Side-chain recognition in a nanobody designed against Exosporium protein C

The site on Exosporium protein C, from Bacillales, posed a problem of mixed chemistry. Its strands displayed aromatic and aliphatic side chains beside an aspartate, with a partly polar loop nearby. A nanobody had to cover the nonpolar surface while accommodating groups that are costly to strip of water. Nothing here rests on a binding measurement; every structure and outcome was predicted.

Target sequence: MSNISKIIKSSGILNNFNFQAFLVDVEVANLDPDDDRKALVKIFSWNNNIPTLLPVLSFNGPNLTEGNGGAITIKESTTCSFVAFTTGVFAYEVRVTLFNTSENVVVTSQGIELSGNNVVGQTVLDKDFKTVDLD

Starting nanobody: QVQLQESGGGLVQPGGSLRLSCAASGLTFGINLMSWYRQAPGKERELVATTEHYIDFIQYADSVKGRFTISRDNAKNTVSLQMNSLKPEDTAVYYCNLWYWSSLGRQTYWGQGTQVTVSS

Modelled complex:
């Protein structure tokens, strides 16, 4: 029996060829008009073929929070950005845990180069995240 | 209101040194990539050195590696560029740049520029 109140989604492992992305931006949008959603974003380096947790900065509307590892409540009809620096990171993974429900929550990940532009080939749309069972 | 204040340019002989400074004010919480660019007459503006507020990230243009050192004072939001072993090719207007990313968007700010002239 799966725990429908907790869904873990993985981007898979993305190659950061020539370290082109200096950061990755994860947008978790709560499109529900009425209810809050809760998300935990972890971003891993896969250098040396093992996962190492990267520090994550969280931006939630006009309020900014700084931290790594805590679940964030995302208010109805808002988004939260989660960012990790990928300098020196050859390969990385975005892992999003959605609590309670994933209904009306949309996740997108984008690698960002030093110029501020999106890195071609480092965009993961919600439909391309794979649901995994790690517990 | 974000503002950048540059200082430290001037005239120096080849082999000499200069230290540029750039202080940013009016910042809110966000990603703060502070950089030095330069532009010689008739040439495009080029990145010289860059550093980031939250991590130990430093990158240099190949032409200045080993001669220039970028450093930052996070408490004062100040970046400095120590320029040693200066060459005539380093003559340019040097610009401080702040690439600032908050939850409300990405913004770029430029200083007014400071002239560095390397000649005998």
């Amino acid at each position: 029996m799966s725990n429908i109140s907790k869904i873990i989604k993985s981007s898979g492992i993305l190659n950061n060829f020539n370290f082109q992305a200096f950061l990755v931006d994860v947008e978790v949008a709560n499109l529900d008009p009425d209810d809050d959603r809760k998300a935990l974003v972890k971003i891993f380096s896969w250098n040396n073929n093992i996962p190492t947790l990267l520090p994550v900065l969280s931006f939630n509307g006009p309020n900014l929070t700084e931290g790594n590892g805590g679940a964030i409540t995302i208010k109805e009809s808002t988004t939260c950005s989660f960012v990790a620096f990928t300098t020196g990171v050859f390969a990385y993974e975005v892992r999003v845990t959605l609590f309670n429900t994933s209904e009306n929550v949309v996740v997108t990940s984008q690698g960002i180069e030093l110029s501020g532009n999106n890195v071609v080939g480092q965009t993961v749309l919600d439909k391309d995240f794979k649901t995994v069972d790690l517990d | 209101q974000v503002q950048l204040q540059e200082s430290g340019g001037g005239l120096v002989q080849p082999g000499g040194s200069l230290r540029l400074s750039c202080a940013a004010s009016g910042l809110t919480f966000g990603i703060n990539l502070m950089s030095w660019y330069r532009q010689a007459p008739g040439k495009e503006r080029e990145l010289v050195a860059t550093t980031e507020h939250y991590i130990d990230f430093i990158q240099y243009a190949d032409s200045v590696k080993g001669r220039f050192t970028i450093s930052r004072d996070n408490a004062k939001n100040t970046v400095s560029l120590q320029m040693n072993s200066l060459k005539p090719e380093d003559t340019a207007v040097y610009y401080c740049n702040l690439w600032y990313w908050s939850s409300l968007g990405r913004q770029t700010y430029w200083g007014q520029g400071t002239q560095v002239t390397v000649s005998s």

Residues are numbered sequentially along each chain, not by an antibody convention. A script chose the mutations, and each candidate was built from and compared with the current lead, initially the starting design.

1. L33Y in CDR1, with I55L in CDR2, underperformed in silico. Binder Leu33 had rested against target Leu114, and binder Ile55 against target Phe85 and Thr87. The candidate could not be placed reliably, so neither the added phenol nor the shifted branch could be singled out.

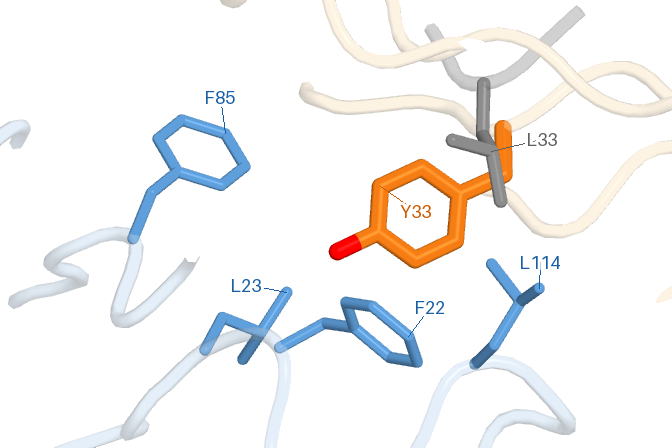
L33Y is shown near target Phe22, Leu23, Phe85 and Leu114, with the old side chain gray, the new one orange and target residues blue. Here and below, any dashes link polar atoms that lie close in one sampled model; the discussion ignores those that don't recur across predictions.

2. A candidate combining F57H in CDR2 and R106D in CDR3 underperformed in silico. Binder Phe57 had covered target Thr87 and Leu114, while binder Arg106 only grazed target Ile112, Gly116 and Asn118. A more polar ring or the charge reversal may have been responsible, but the binding geometry was too uncertain to tell.

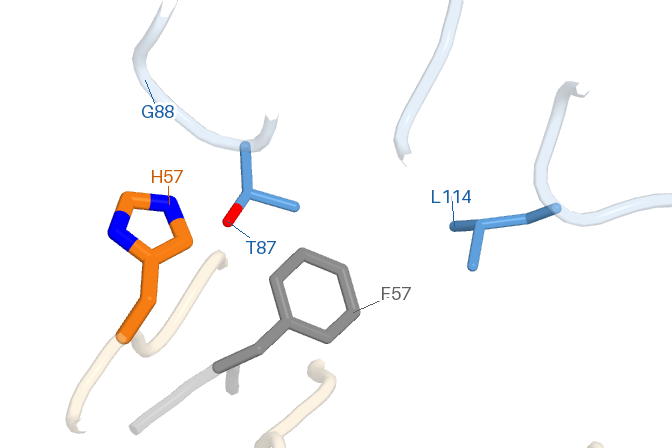
F57H is shown with target Thr87, Gly88 and Leu114.

3. Y54N and F57D, both in CDR2, underperformed in silico. They replaced the rings that had met target Leu57, Thr87 and Leu114 with short polar groups. No dependable pose emerged, plausibly because an amide and a carboxylate cover nonpolar surface poorly.

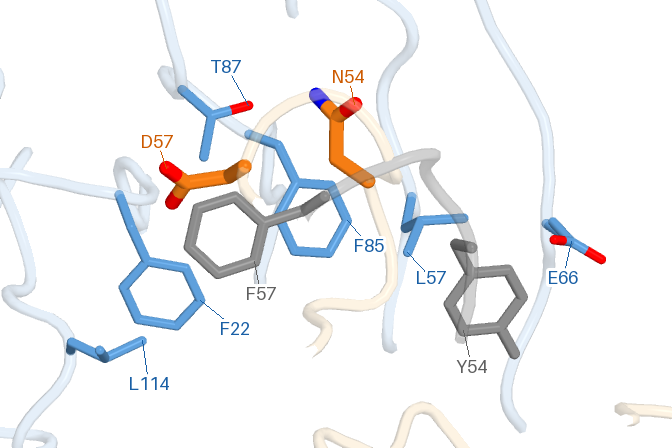
Y54N and F57D are laid onto the earlier design's pose, with target Leu57, Phe85, Thr87 and Leu114 among the residues drawn.

4. With L33Y and F57N, the nanobody underperformed in silico. Both original side chains had touched target Leu114, and both replacements brought polar groups. The complex was not modelled with confidence, leaving their separate effects unknown.

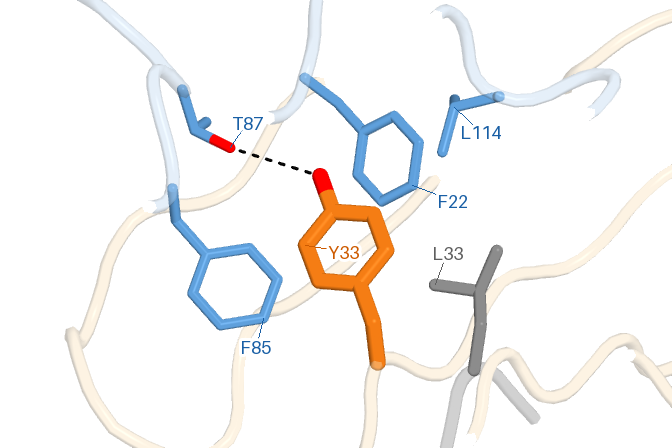
L33Y is shown with target Phe22, Phe85, Thr87 and Leu114.

5. The CDR1 pair G30Y and L33R underperformed severely in silico, with no trustworthy pose. Binder Gly30 had only brushed target Phe59 and Leu64. Losing its backbone freedom may have hurt, as may putting a charge where leucine had met target Leu114.

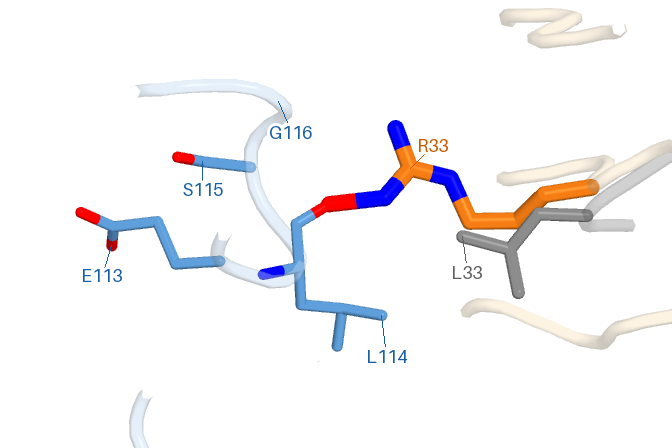
L33R is shown beside target Glu113, Leu114, Ser115 and Gly116.

6. Y54I in CDR2 and W101F in CDR3 together outperformed the starting design in silico and became the current lead. Binder Ile54 kept the tyrosine's contact with target Leu57 and added Phe85. Binder Phe101 retained target Leu23, Asp25 and Val83 and also reached Ser81. Elsewhere, binder Trp99 met target Leu23, and binder Arg106 lay against target Ile112 and hydrogen-bonded to Asn118. Smaller, wholly nonpolar side chains apparently allowed closer seating, though the credit could not be divided.

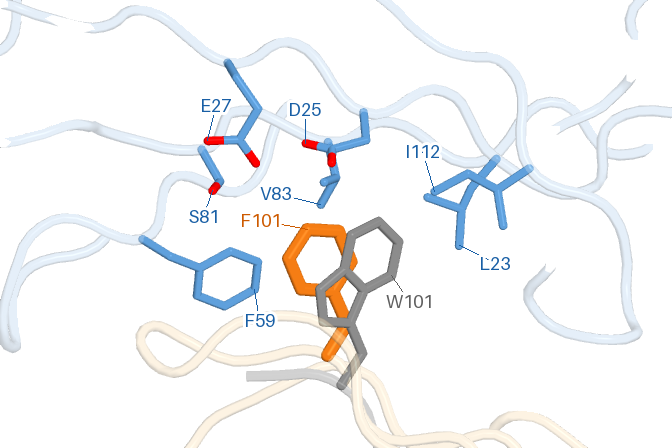
W101F is shown with target residues including Leu23, Asp25, Ser81 and Val83.

7. G30I in CDR1, paired with E52F in CDR2, underperformed in silico. Binder Ile30 found no lasting partner, and binder Phe52 touched target Phe85 but lost the glutamate's contact with Phe22. Binder Ile31 left target Val83 and Phe85, and binder Leu33 left target Leu114. A new salt bridge between binder Arg106 and target Asp25 evidently did not compensate.

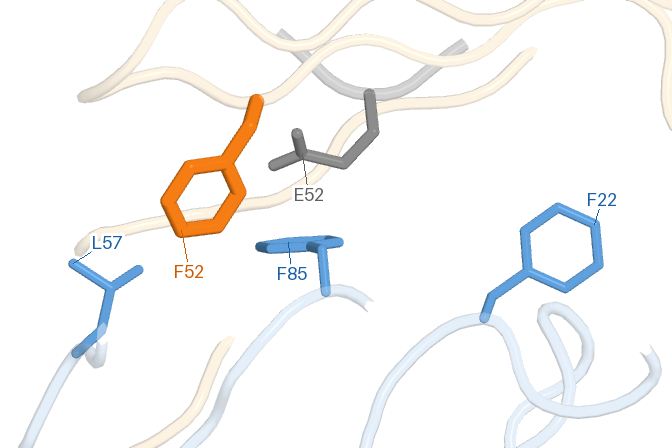
E52F is shown with target Phe22, Leu57 and Phe85.

8. L33F alone was level with the current lead in silico and was not kept. Like the leucine, the ring touched target Phe22 and Leu114, and it added Phe85 and Thr87. Framework Leu47 of the binder gained target Leu114, but binder Phe57 lost it, and binder Phe101 lost target Leu23. The extra bulk seemed merely to redistribute contact.

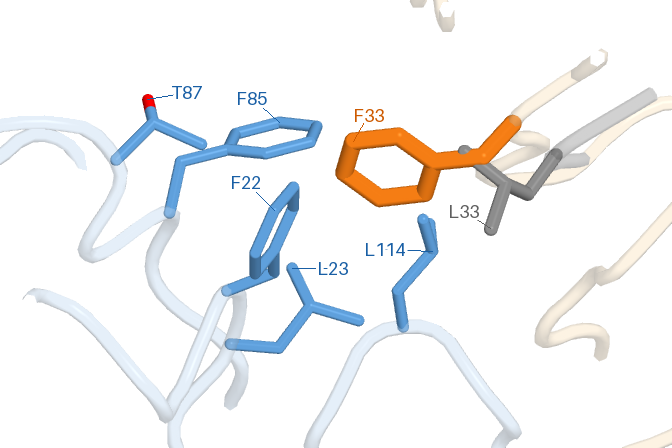
L33F is shown with target Phe22, Leu23, Phe85, Thr87 and Leu114.

9. The candidate bearing E52S and F101Y underperformed in silico. Binder Ser52 kept target Phe85 but no longer reached Phe22. Binder Tyr101 hydrogen-bonded to target Asp25 and met Phe59, while giving up Leu23 and Ser81; binder Leu33 also lost target Leu114. The new bond may not have repaid the lost packing and the cost of dehydrating a hydroxyl.

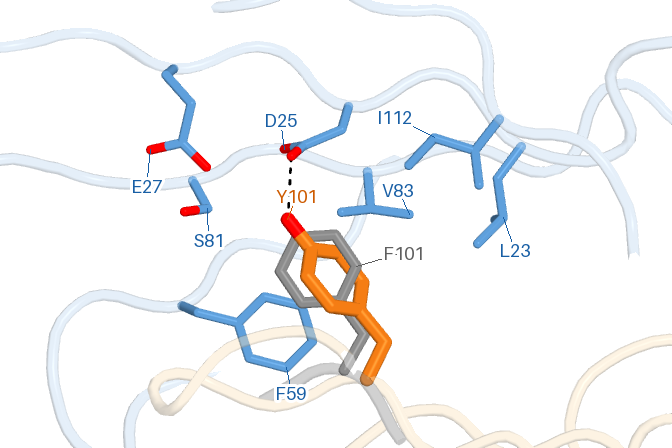
F101Y is shown with target residues including Leu23, Asp25, Phe59 and Ser81.

10. L33A in CDR1 and W99F in CDR3 outperformed the current lead in silico, and both were carried forward. Binder Ala33 kept target Phe22 but released Leu114. Binder Phe99 preserved the tryptophan's contacts with target Leu23, Ile112 and Gly116 and added Phe22, while binder Thr108 gained a hydrogen bond to the backbone of target Ser115. Although binder Phe57 lost target Leu114 and binder Phe101 lost target Leu23, the smaller pair may have fitted better around target Phe22.

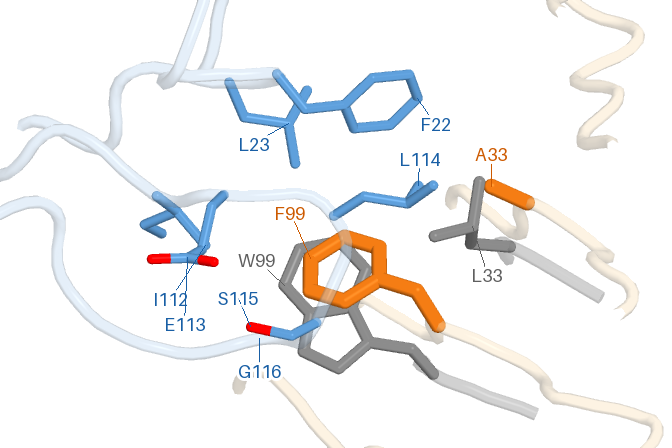
W99F and L33A are shown with target residues including Phe22, Leu23, Ile112, Leu114 and Gly116.

11. T50M in CDR2, with F101H, underperformed by a wide margin in silico. Binder Met50 touched target Leu114, as the threonine had. Binder His101 hydrogen-bonded to target Asp25 and kept Phe59 and Val83 but lost Ser81, and binder Glu52 and Phe57 both parted from target Phe22. The polar ring or the longer methionine may have shifted CDR2.

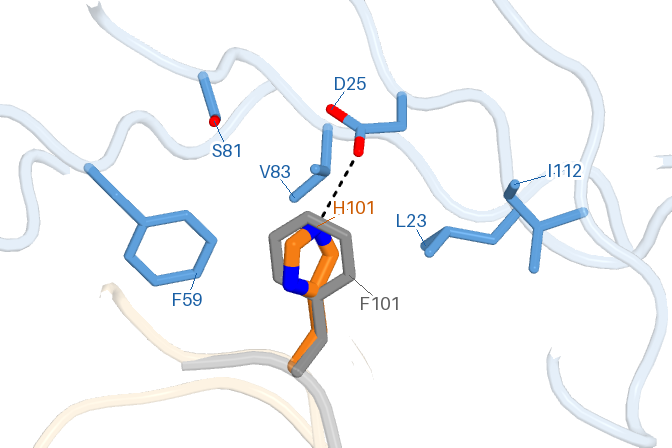
F101H is shown with target residues including Asp25, Phe59, Ser81 and Val83.

12. F57Y matched the current lead in silico and was not adopted. Either ring lay against target Phe22 and Thr87. Because the hydroxyl made little difference, the six-membered ring was probably what mattered at this position.

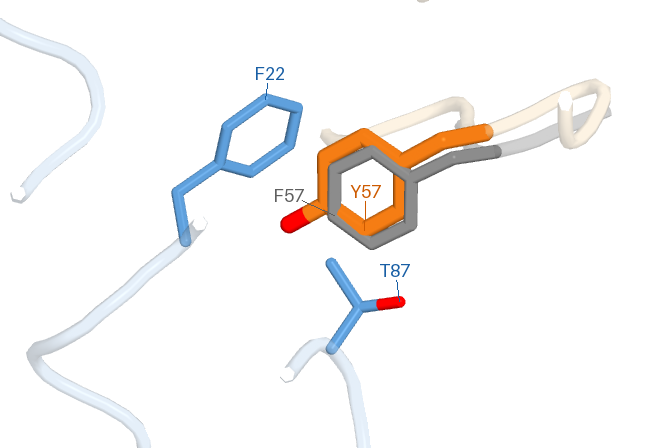
F57Y is shown with target Phe22 and Thr87.

13. I31F in CDR1 and F101K gave a candidate that greatly underperformed in silico. Binder Phe31 met the same target residues as isoleucine: Leu57, Phe59, Val83 and Phe85. Binder Lys101 formed a salt bridge with target Asp25 and a hydrogen bond with Ser81. Despite some new contacts elsewhere, binder Thr50, Glu52 and Ile54 lost target Leu114, Phe22 and Phe85, respectively. Burying a charge, or crowding by the new ring, may have outweighed the ion pair.

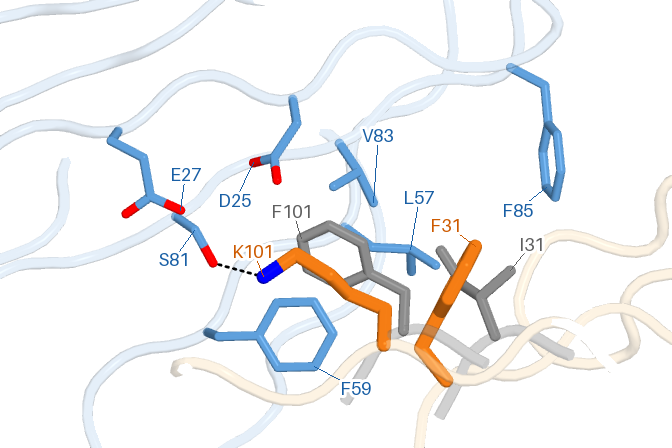
F101K and I31F are shown with target residues including Asp25, Leu57, Phe59, Ser81 and Phe85.

14. Together, G30R and F57H underperformed sharply in silico and left the pose undetermined. Binder Gly30 had skimmed target Phe59, and binder Phe57 had covered target Phe22 and Thr87. Each position had now been changed in several underperforming pairs, suggesting, without proving, a preference for glycine and a benzene ring, respectively.

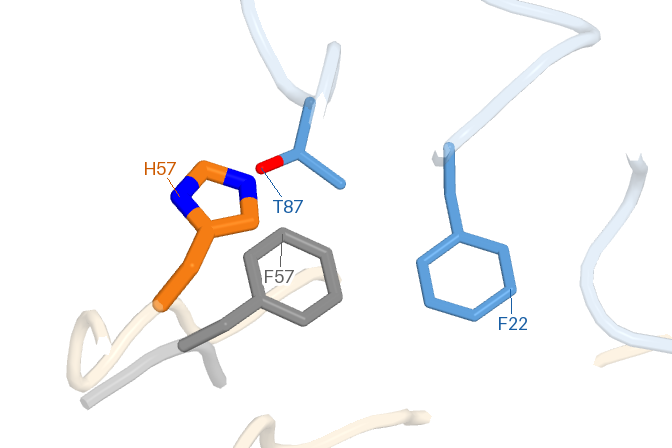
F57H is shown with target Phe22 and Thr87.

15. T108H, a single CDR3 mutation, underperformed heavily in silico. The histidine kept the threonine's hydrogen bond to the backbone of target Ser115, lay against that residue and added a bond to the Leu114 backbone. However, binder Glu52 and Phe57 lost target Phe22, and binder Phe99 lost target Ile112. The larger side chain may have gripped the loop at the expense of the nonpolar center.

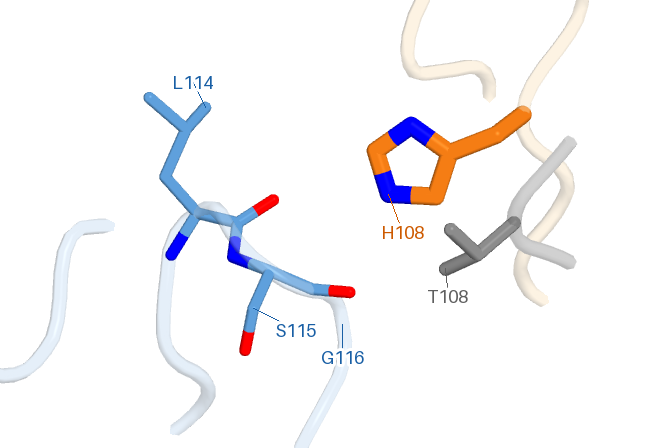
T108H is shown with target Leu114, Ser115 and Gly116.

16. Y100S in CDR3 outperformed the current lead in silico and replaced it. Neither tyrosine nor serine made persistent contact with the target. Neighboring binder Phe101 nevertheless gained target Leu23 and Ile112, and binder Ile31 exchanged target Phe59 for Leu23. The effect was presumably indirect, with the smaller residue letting CDR3 settle differently.

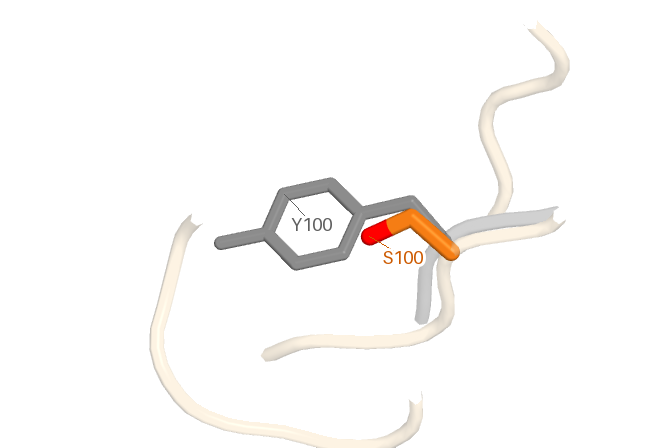
Y100S is shown with no target residue close enough to be drawn.

The best design overall carried L33A, Y54I, W99F, Y100S and W101F. It far outperformed the starting nanobody in silico, and its interface was predicted with confidence.

Final nanobody: QVQLQESGGGLVQPGGSLRLSCAASGLTFGINAMSWYRQAPGKERELVATTEHIIDFIQYADSVKGRFTISRDNAKNTVSLQMNSLKPEDTAVYYCNLFSFSSLGRQTYWGQGTQVTVSS

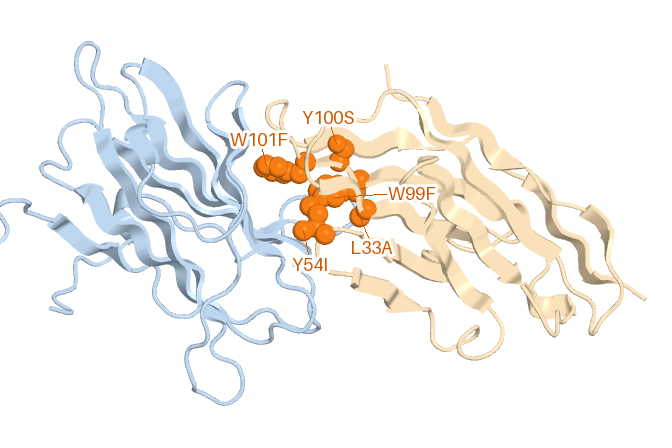
The final complex is shown with the target pale blue, the binder pale orange and the side chains that differ from the start as orange spheres.

The predictions favored compact nonpolar coverage of this target. Binder Phe99 and Phe101 carried the center, together spanning target Phe22, Leu23, Phe59, Val83 and Ile112. Branched aliphatic residues at binder positions 31, 54 and 55 suited the patch formed by target Leu57, Phe85 and Thr87, and position 57 took phenylalanine or tyrosine against target Phe22 and Thr87. Alanine sufficed at binder position 33, glutamate was best left at 52, and serine was preferred to tyrosine at 100. At the edge, binder Leu47 and Thr50 met target Leu114, while binder Arg106 and Thr108 hydrogen-bonded to the target loop from Ser115 to Asn118.

The predictions disfavored histidine at binder position 108. They also disfavored, though only in paired mutations, replacing binder Gly30, putting histidine, asparagine or aspartate at 57, and offering target Asp25 a polar partner from 101. Added hydrogen bonds and salt bridges were not worth having when packing against target Phe22 and the surrounding nonpolar surface was lost.